# Side-chain requirements of a minibinder against a Bacillales S33 domain protein

The target was a serine aminopeptidase S33 domain-containing protein from Bacillales.

Target sequence: MNARGCNRMSQRGSYNDRDDVQQGIADDGIEASDKVRRTEWRVLGTGVNDLFVREWLPAAGKPKAVICLAHGHGEHGERYAHVAKELAADGYATIAYDHYGHGRSQGKRGHMLSMEAAIADLTLMLEQCAKRHAEIPLFLYGHSMGGNIALNCAIRTKPDLAGLVLTSPWLRLAFKPPAVKEWLGRRLATFWPSLPMSTGLKEEDLFRQNGTEASRSRSMKGDPLSHTIITPRAFTEIQDAGEWAIKHVNELHVPLLLLHGTADRVTSYAASKELADGMREGCDWNPWQDGLHELHNDLQGGEAIACIKAWMNDKL

Its site comprised a helix and adjoining loops, against which a 63-residue minibinder of three helices was modelled.

Starting binder sequence: SDFETFFGALNDPAEMRAYIALFQEDLAPQLEHIFDNGGTEGDYDLARLYRRIIRRLKEKLAQ

Structure prediction before any mutation:
Amino acid sequence: MNARGCNRMSQRGSYNDRDDVQQGIADDGIEASDKVRRTEWRVLGTGVNDLFVREWLPAAGKPKAVICLAHGHGEHGERYAHVAKELAADGYATIAYDHYGHGRSQGKRGHMLSMEAAIADLTLMLEQCAKRHAEIPLFLYGHSMGGNIALNCAIRTKPDLAGLVLTSPWLRLAFKPPAVKEWLGRRLATFWPSLPMSTGLKEEDLFRQNGTEASRSRSMKGDPLSHTIITPRAFTEIQDAGEWAIKHVNELHVPLLLLHGTADRVTSYAASKELADGMREGCDWNPWQDGLHELHNDLQGGEAIACIKAWMNDKL
Amino acid sequence: SDFETFFGALNDPAEMRAYIALFQEDLAPQLEHIFDNGGTEGDYDLARLYRRIIRRLKEKLAQ
Repeated sequence: MNARGCNRMSQRGSYNDRDDVQQGIADDGIEASDKVRRTEWRVLGTGVNDLFVREWLPAAGKPKAVICLAHGHGEHGERYAHVAKELAADGYATIAYDHYGHGRSQGKRGHMLSMEAAIADLTLMLEQCAKRHAEIPLFLYGHSMGGNIALNCAIRTKPDLAGLVLTSPWLRLAFKPPAVKEWLGRRLATFWPSLPMSTGLKEEDLFRQNGTEASRSRSMKGDPLSHTIITPRAFTEIQDAGEWAIKHVNELHVPLLLLHGTADRVTSYAASKELADGMREGCDWNPWQDGLHELHNDLQGGEAIACIKAWMNDKL
Repeated sequence: SDFETFFGALNDPAEMRAYIALFQEDLAPQLEHIFDNGGTEGDYDLARLYRRIIRRLKEKLAQ
């Protein structure tokens, strides 16, 4: 048994993603068919780069809490629309920005200016969340690369959070590269930091299809806002910050929910276990049996979202 | 440029051969992706970049 509320899939087995027929929505970004309000804006980020932001709100009433969402590498915040809709149905506002070099944000695709710049952008987003939703609890939710950035931000800058949720954080890769390749990669990061490289990422390693339209809608195939590119600087910054965070996790002073699929072939389950073991108190460690990389999209995605909701509700 | 900086830093033949192997391992998946999936202009640009890098490494190695 994992954390309380990690029961069987919720009633959201049907698809909630956008399609061509949602013609009843005004240009405010509100989707009447899902009873969720959606708005979007842009923020000037670190290095004067324009960052795209969107928010999902409960259809009526003041939200009971707000979530700042940091997406993974190669994707964007819109891929979490179904997660945000589930959370909105339970009274949560969700604000998701596109990282530098991702989605509808500016920047070279797959590149990173620095981990410091990524943390500064997230800090700005947390400030936006607090301003837009004064005096209600603020959660930070990071997936994969976004989990690395979120964890490092929480340790280094100590934001006022009700809790931190990490899914499959990229602290280490699921496989150990040969020492020669690691050395070559660091020389590339020094002498050609912006070289575009393929991640080699395959969708079958991210999540399993279950034959439903909702599951098919999770695919990044044909999505012009997604990419499979990473630069040597981005890679080394993330890897170094992952190792740093494991070593410094005892300095984390906010409640942590940590989920990682035991079958994740992309990011290291063992590194997440090591992270959890290093925390003195306040970590709810949830090994997700047979889960792949994107738990929120995998076969038990509804149960993973329900687990996150129950955990956050307990922290209110 | 970063291209010129990278090649200017390479003096060890073993290192050059290691980079050739690295880029060929990445290039092979990119060529498969292009042919099997109808590739984008960006995919073709990346494949051309990797071929250029490999060619320059082999040329420098032959010196």

The target helix presented the hydrophobic side chains of Trp183, Leu184, Leu188 and Phe191 alongside the positive charges of Lys181 and Arg187, and led into a loop beginning at Trp192. In the starting design, binder helix 1 lay against Phe191 and Trp192, helix 2 followed the target helix, and helix 3 met the loop at Trp192 and Pro196.

All structures were computed, and every change in binding reported here was predicted rather than measured. Each trial made one or more replacements in the parent sequence, meaning the best design at that point, and was compared with it.

## The aromatic patch beside helix 1

The first trial introduced F6Y, which underperformed the parent sequence in predicted binding. Binder Phe6 had packed against target Leu188 and Trp192, whereas tyrosine lay against Phe191 and Trp192. Binder Phe7 took up contact with Leu188 and Trp192, and Tyr50 reached target Met197, but binder Asp2 lost its hydrogen bond to target Ser194, and Ala9 and Leu49 lost their packing. The added hydroxyl may have been hard to accommodate in this nonpolar patch. Phenylalanine was retained.

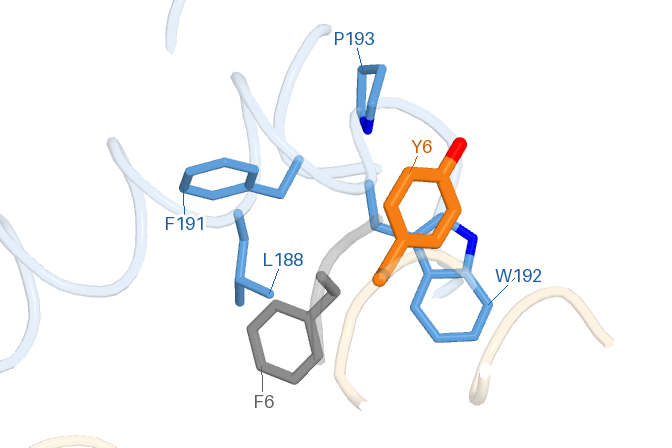
The F6Y replacement, with the old side chain in gray, the new one in orange, and target Leu188, Phe191, Trp192 and Pro193 in blue. Each close-up shows one of several predicted models, with close polar atoms joined by dashes; the text follows the consensus of the predictions, so the two can differ.

The F6V variant was predicted to be a far weaker binder than the parent sequence and was set aside. Valine also exchanged target Leu188 for Phe191, this time without Phe7 filling in. Binder Phe3 and Ala9 lost their packing, and Asp2 its hydrogen bond. A short, β-branched side chain probably could not reach as the ring had, and may also have suited the helix less well.

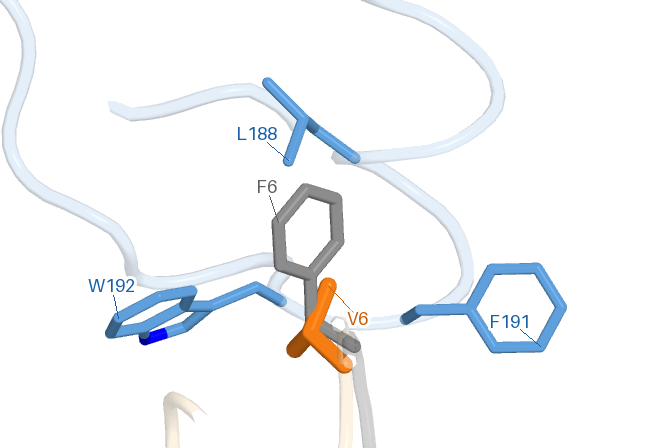
F6V beside target Leu188, Phe191 and Trp192.

## Helix 2 and the flanks of the aromatic patch

The Q30E variant bound the target about as well as the parent sequence in the prediction. Gln30, on binder helix 2, had no persistent target contact, and glutamate only grazed target Ser198. The new charge apparently found no useful partner, and glutamine was kept.

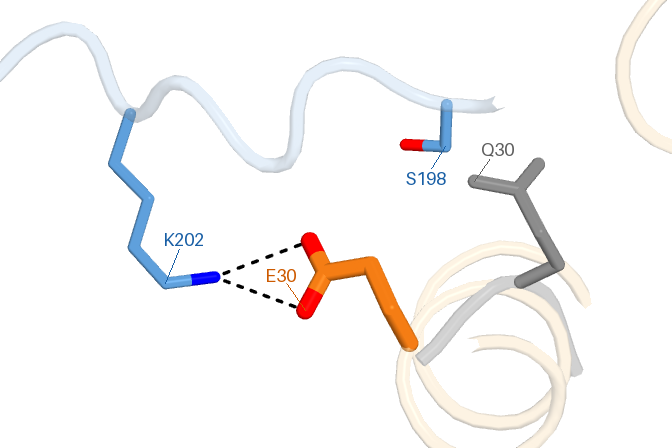
Q30E shown with target Ser198 and Lys202.

Against the parent sequence, A9I + P29I won on predicted affinity by a wide margin. On binder helix 1, Ile9 offered a larger hydrophobic surface to target Phe191, which alanine had already touched. On helix 2, Pro29 had made no lasting contact, while Ile29 brushed target Ser198 and Gly200. Binder Glu32 gained a salt bridge to target Lys202, although Leu49 left target Trp192. Removing a proline plausibly made helix 2 more regular, but neither replacement was tested alone, so the credit could not be divided. Both were carried forward.

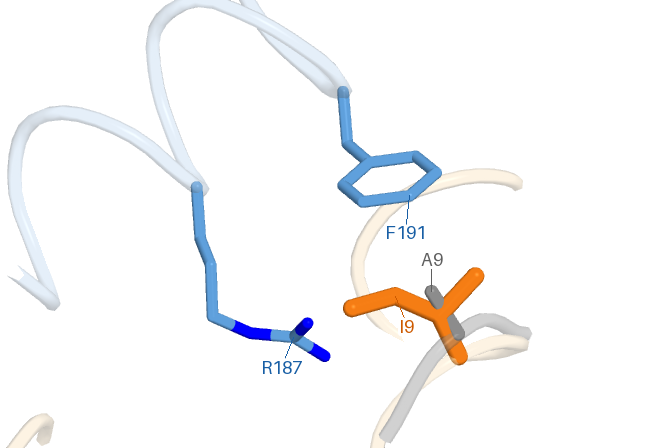
A9I beside target Arg187 and Phe191.

Adding I9W + F23W to this new parent sequence was expected to make binding far weaker. Binder Trp9 reached target Arg187 as well as Phe191, and Trp23, on helix 2, met target Leu188 and Leu195 just as phenylalanine had. However, binder Glu15 no longer packed against Arg187, and Glu25 lost its salt bridge to target Lys181. The bulky indoles may have disturbed the seating of helix 2. Neither was kept.

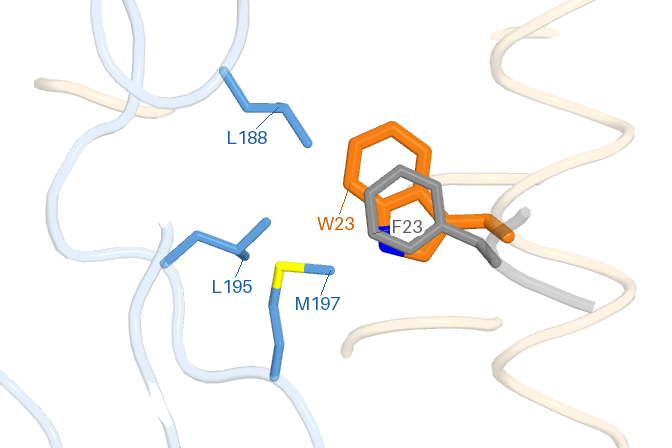
F23W among target Leu188, Leu195 and Met197.

The pair D2I + Y50I fell far below the parent sequence in predicted binding and was discarded. Binder Ile2 preserved the packing of aspartate against target Trp192. On helix 3, Tyr50 had hydrogen-bonded to the backbone of target Pro196 and Ser198, whereas Ile50 made no sustained contact. Isoleucine has neither the reach nor the hydroxyl of tyrosine, so release of the loop was a likely cause, although position 2 may have contributed.

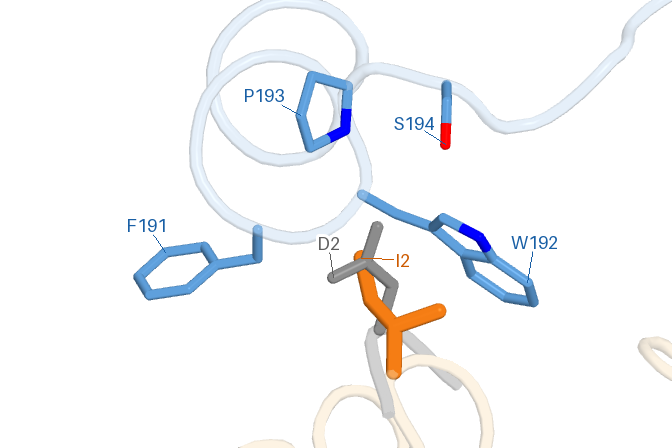
D2I shown with target Phe191, Trp192, Pro193 and Ser194.

With I9W alone, the variant was a weaker predicted binder than the parent sequence. Tryptophan again added target Arg187 to the Phe191 contact, and nothing was lost elsewhere, so the contacts did not explain the decline. It was smaller than that of I9W + F23W, suggesting that Trp23 had carried a cost of its own in that pair. Ile9 remained.

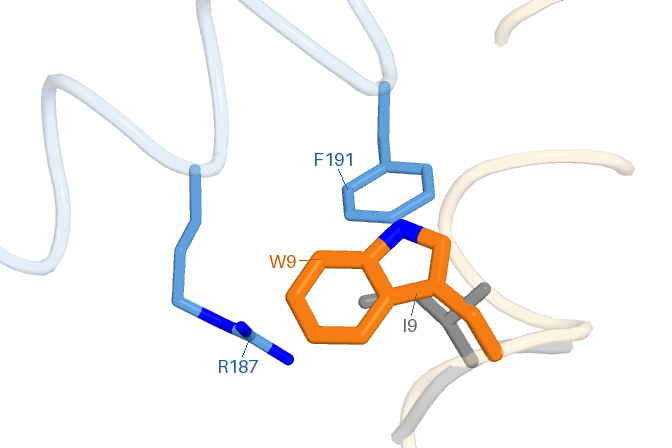
I9W beside target Arg187 and Phe191.

## Helix 1 and the target loops

The D2E variant was predicted to bind the target better than the parent sequence. In that parent, binder Asp2 only packed against target Trp192. Glutamate kept this contact, added Pro193, and hydrogen-bonded to both the backbone and the side chain of Ser194. Since the charge was unchanged, the extra methylene probably helped by bringing the carboxylate within easier reach of the loop. Glu2 entered the parent sequence.

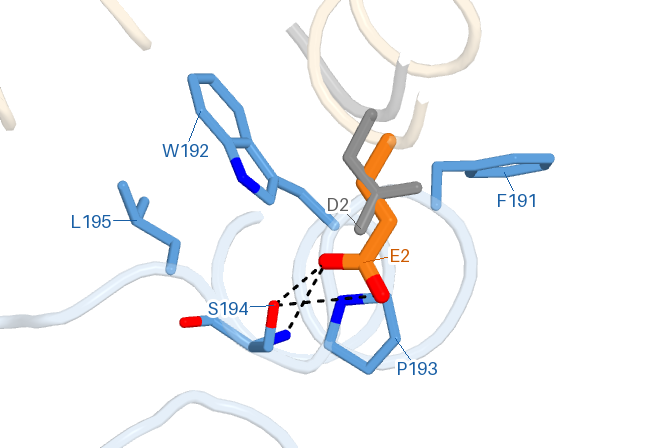
D2E alongside target Phe191, Trp192, Pro193, Ser194 and Leu195.

Against the parent sequence, F6E + H33N lost heavily on computed affinity. Binder Glu6 touched target Trp192 but not Leu188, and Asn33 gave up the faint contact of histidine with target Thr228. Binder Phe7 and Leu10 gained contacts on the aromatic patch, while Glu2 lost its hold on Pro193 and Ser194. A carboxylate among hydrophobic residues seemed the likelier cause, though the trial did not isolate it. The pair was dropped.

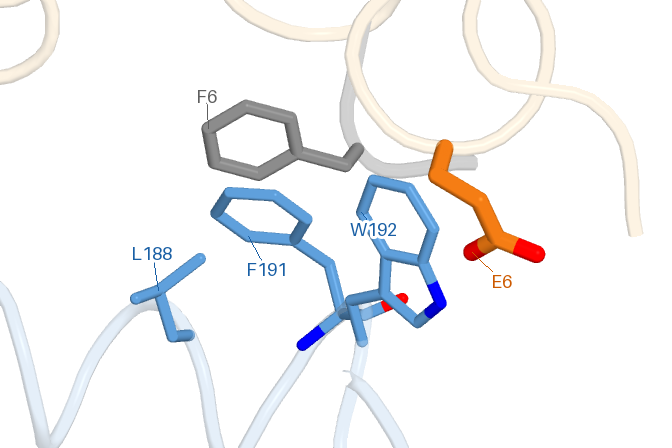
F6E among target Leu188, Phe191 and Trp192.

Introducing F6A + Y50L was expected to weaken binding, and the parent sequence stood. Binder Ala6 touched target Phe191 and Trp192 but missed Leu188, and Leu50 lost the hydrogen bond of tyrosine to the backbone of target Ser198. Binder Glu2 lost contact with Pro193 and the Ser194 backbone, and Thr5 with Phe191. New packing by binder Phe7, Leu10 and Tyr19 may have compensated in part. The decline was milder than with F6V alone, so side-chain size at position 6 did not by itself order the outcomes.

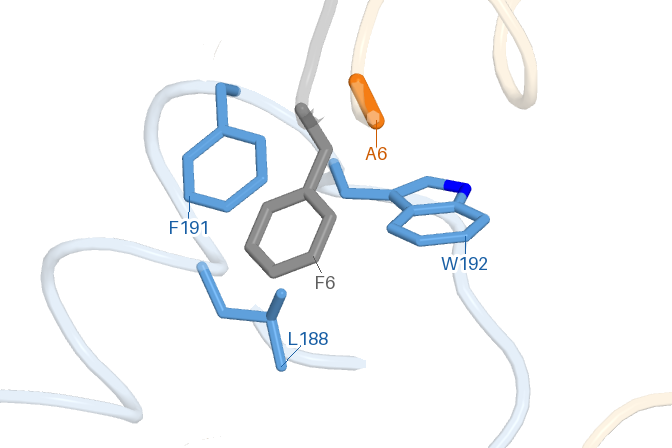
F6A shown with target Leu188, Phe191 and Trp192.

## Helix 2 and the margins of the site

The H33Y replacement roughly matched the parent sequence in predicted binding and was not adopted. Both histidine and tyrosine only skimmed target Thr228, consistent with a binder position too peripheral for a larger ring to matter.

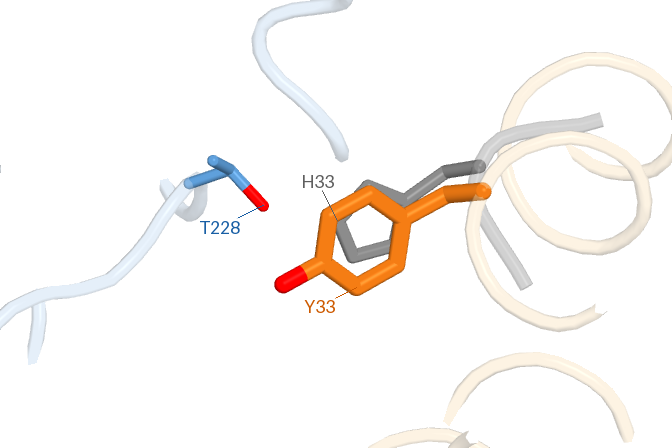
H33Y beside target Thr228.

Compared with the parent sequence, the D26Q variant was predicted to be the stronger binder. Asp26, on binder helix 2, had scarcely reached target Met197. Glutamine packed against it and hydrogen-bonded to the backbone of Ser198. On helix 3, Leu46 gained contact with target Ile229, and Tyr50 a hydrogen bond to the Ser198 side chain. A longer, neutral amide, able to donate as well as accept hydrogen bonds, probably suited methionine and exposed backbone better than a short carboxylate. Gln26 was carried forward.

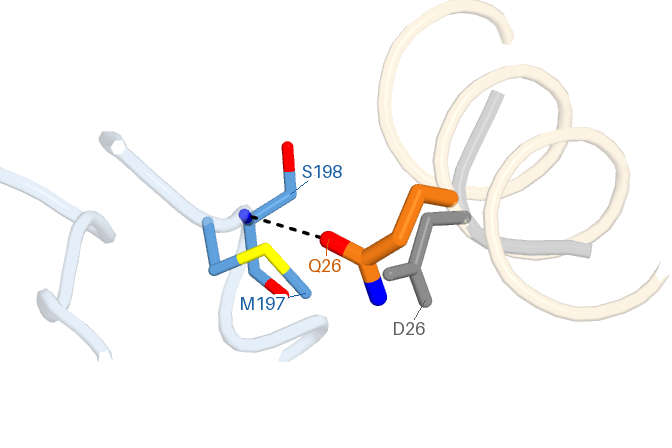
D26Q alongside target Met197 and Ser198.

The F3E + Q30N variant was modelled as binding about as well as the parent sequence, which was therefore kept. Binder Glu3 still lay against target Trp192, while the shorter Asn30 only grazed target Ser198, to which Gln30 had by now formed a hydrogen bond. Binder Tyr50 lost its bond to the Ser198 side chain, and Phe6 gained contact with target Phe191. Either these changes mattered little or their effects cancelled.

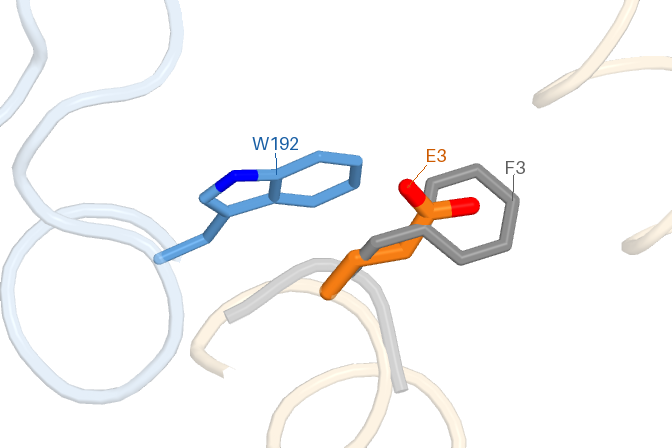
F3E beside target Trp192.

Against the parent sequence, F3W + Q26N approximately tied on predicted affinity. Binder Trp3 kept the contact with target Trp192. Asn26 packed against target Met197 but lacked the hydrogen bond to the Ser198 backbone, and binder Phe23 gained contact with Met197. A neutral amide at position 26 may have mattered more than that bond, although compensation by Trp3 could not be excluded. Neither replacement was retained.

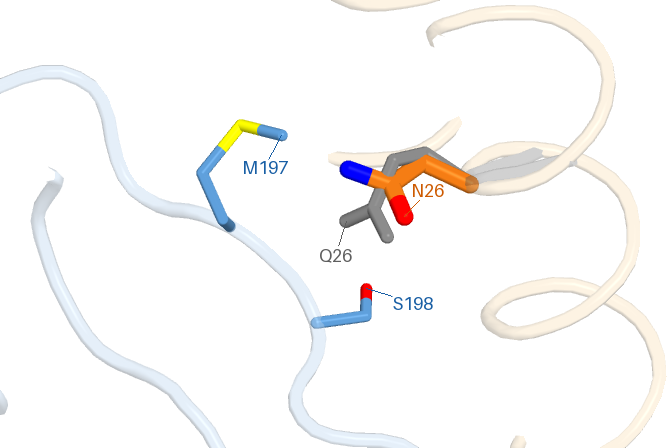
Q26N shown with target Met197 and Ser198.

Adding E32D was expected to leave binding essentially unchanged. Binder Asp32 preserved the salt bridge that glutamate had made with target Lys202, presumably because the flexible lysine could accommodate either length. The parent sequence kept Glu32.

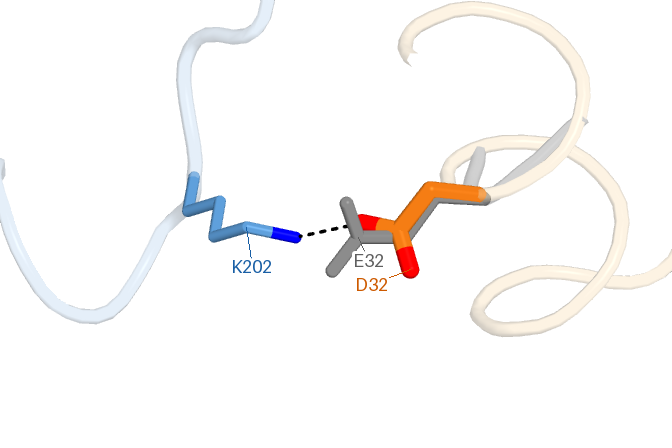
E32D beside target Lys202.

The L22F replacement stood about level with the parent sequence in predicted binding and was not taken up. Leu22, on binder helix 2, had packed against target Leu184, and phenylalanine additionally reached Lys181, Leu188 and Met197. The contacts did not reveal why this broader footprint brought no gain.

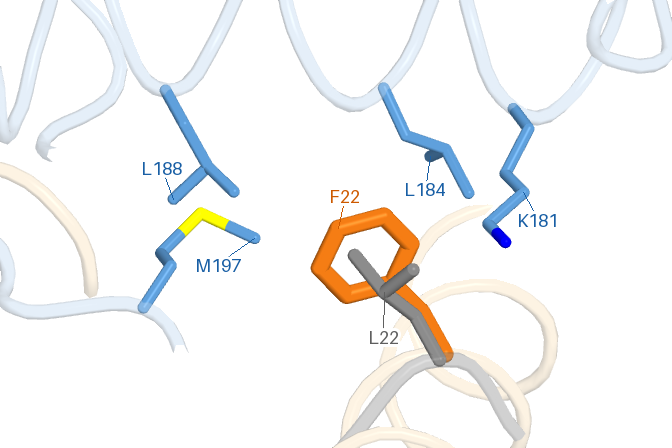
L22F among target Lys181, Leu184, Leu188 and Met197.

## The interface as a whole

The best design overall carried D2E + A9I + D26Q + P29I. It was predicted to bind far better than the starting design, and its interface was modelled with confidence.

Final binder sequence: SEFETFFGILNDPAEMRAYIALFQEQLAIQLEHIFDNGGTEGDYDLARLYRRIIRRLKEKLAQ

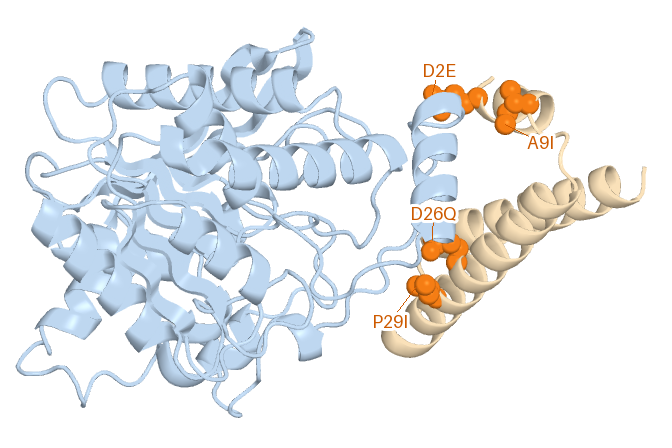
The whole final complex, with the target in pale blue, the binder in pale orange, and the side chains that differ from the start as orange spheres.

The predictions favored a hydrophobic center built on binder Phe6, lying against target Leu188 and Trp192. Every variant that replaced it lost the contact between position 6 and Leu188 and fared worse. Isoleucine was preferred to tryptophan at position 9, facing target Phe191, and Ile9 with Ile29 was strongly preferred to alanine with proline. Binder Tyr19 and Phe23 covered the target leucines, flanked by salt bridges from Glu15 to target Arg187 and from Glu25 to target Lys181, although none of these binder residues was varied alone.

Along the target loop, the predictions favored polar side chains long enough to reach its backbone: glutamate at binder position 2, glutamine at 26 (with asparagine tolerated alongside Trp3), and probably tyrosine at 50, which was only ever replaced as part of a pair. Either acidic residue served at position 32, and positions 3, 22, 30 and 33 each accepted alternatives without benefit. The choices to avoid, by these predictions, were smaller or more polar residues at position 6, tryptophan at 9 and probably at 23, and, less certainly, an aliphatic residue at 50 or a proline at 29.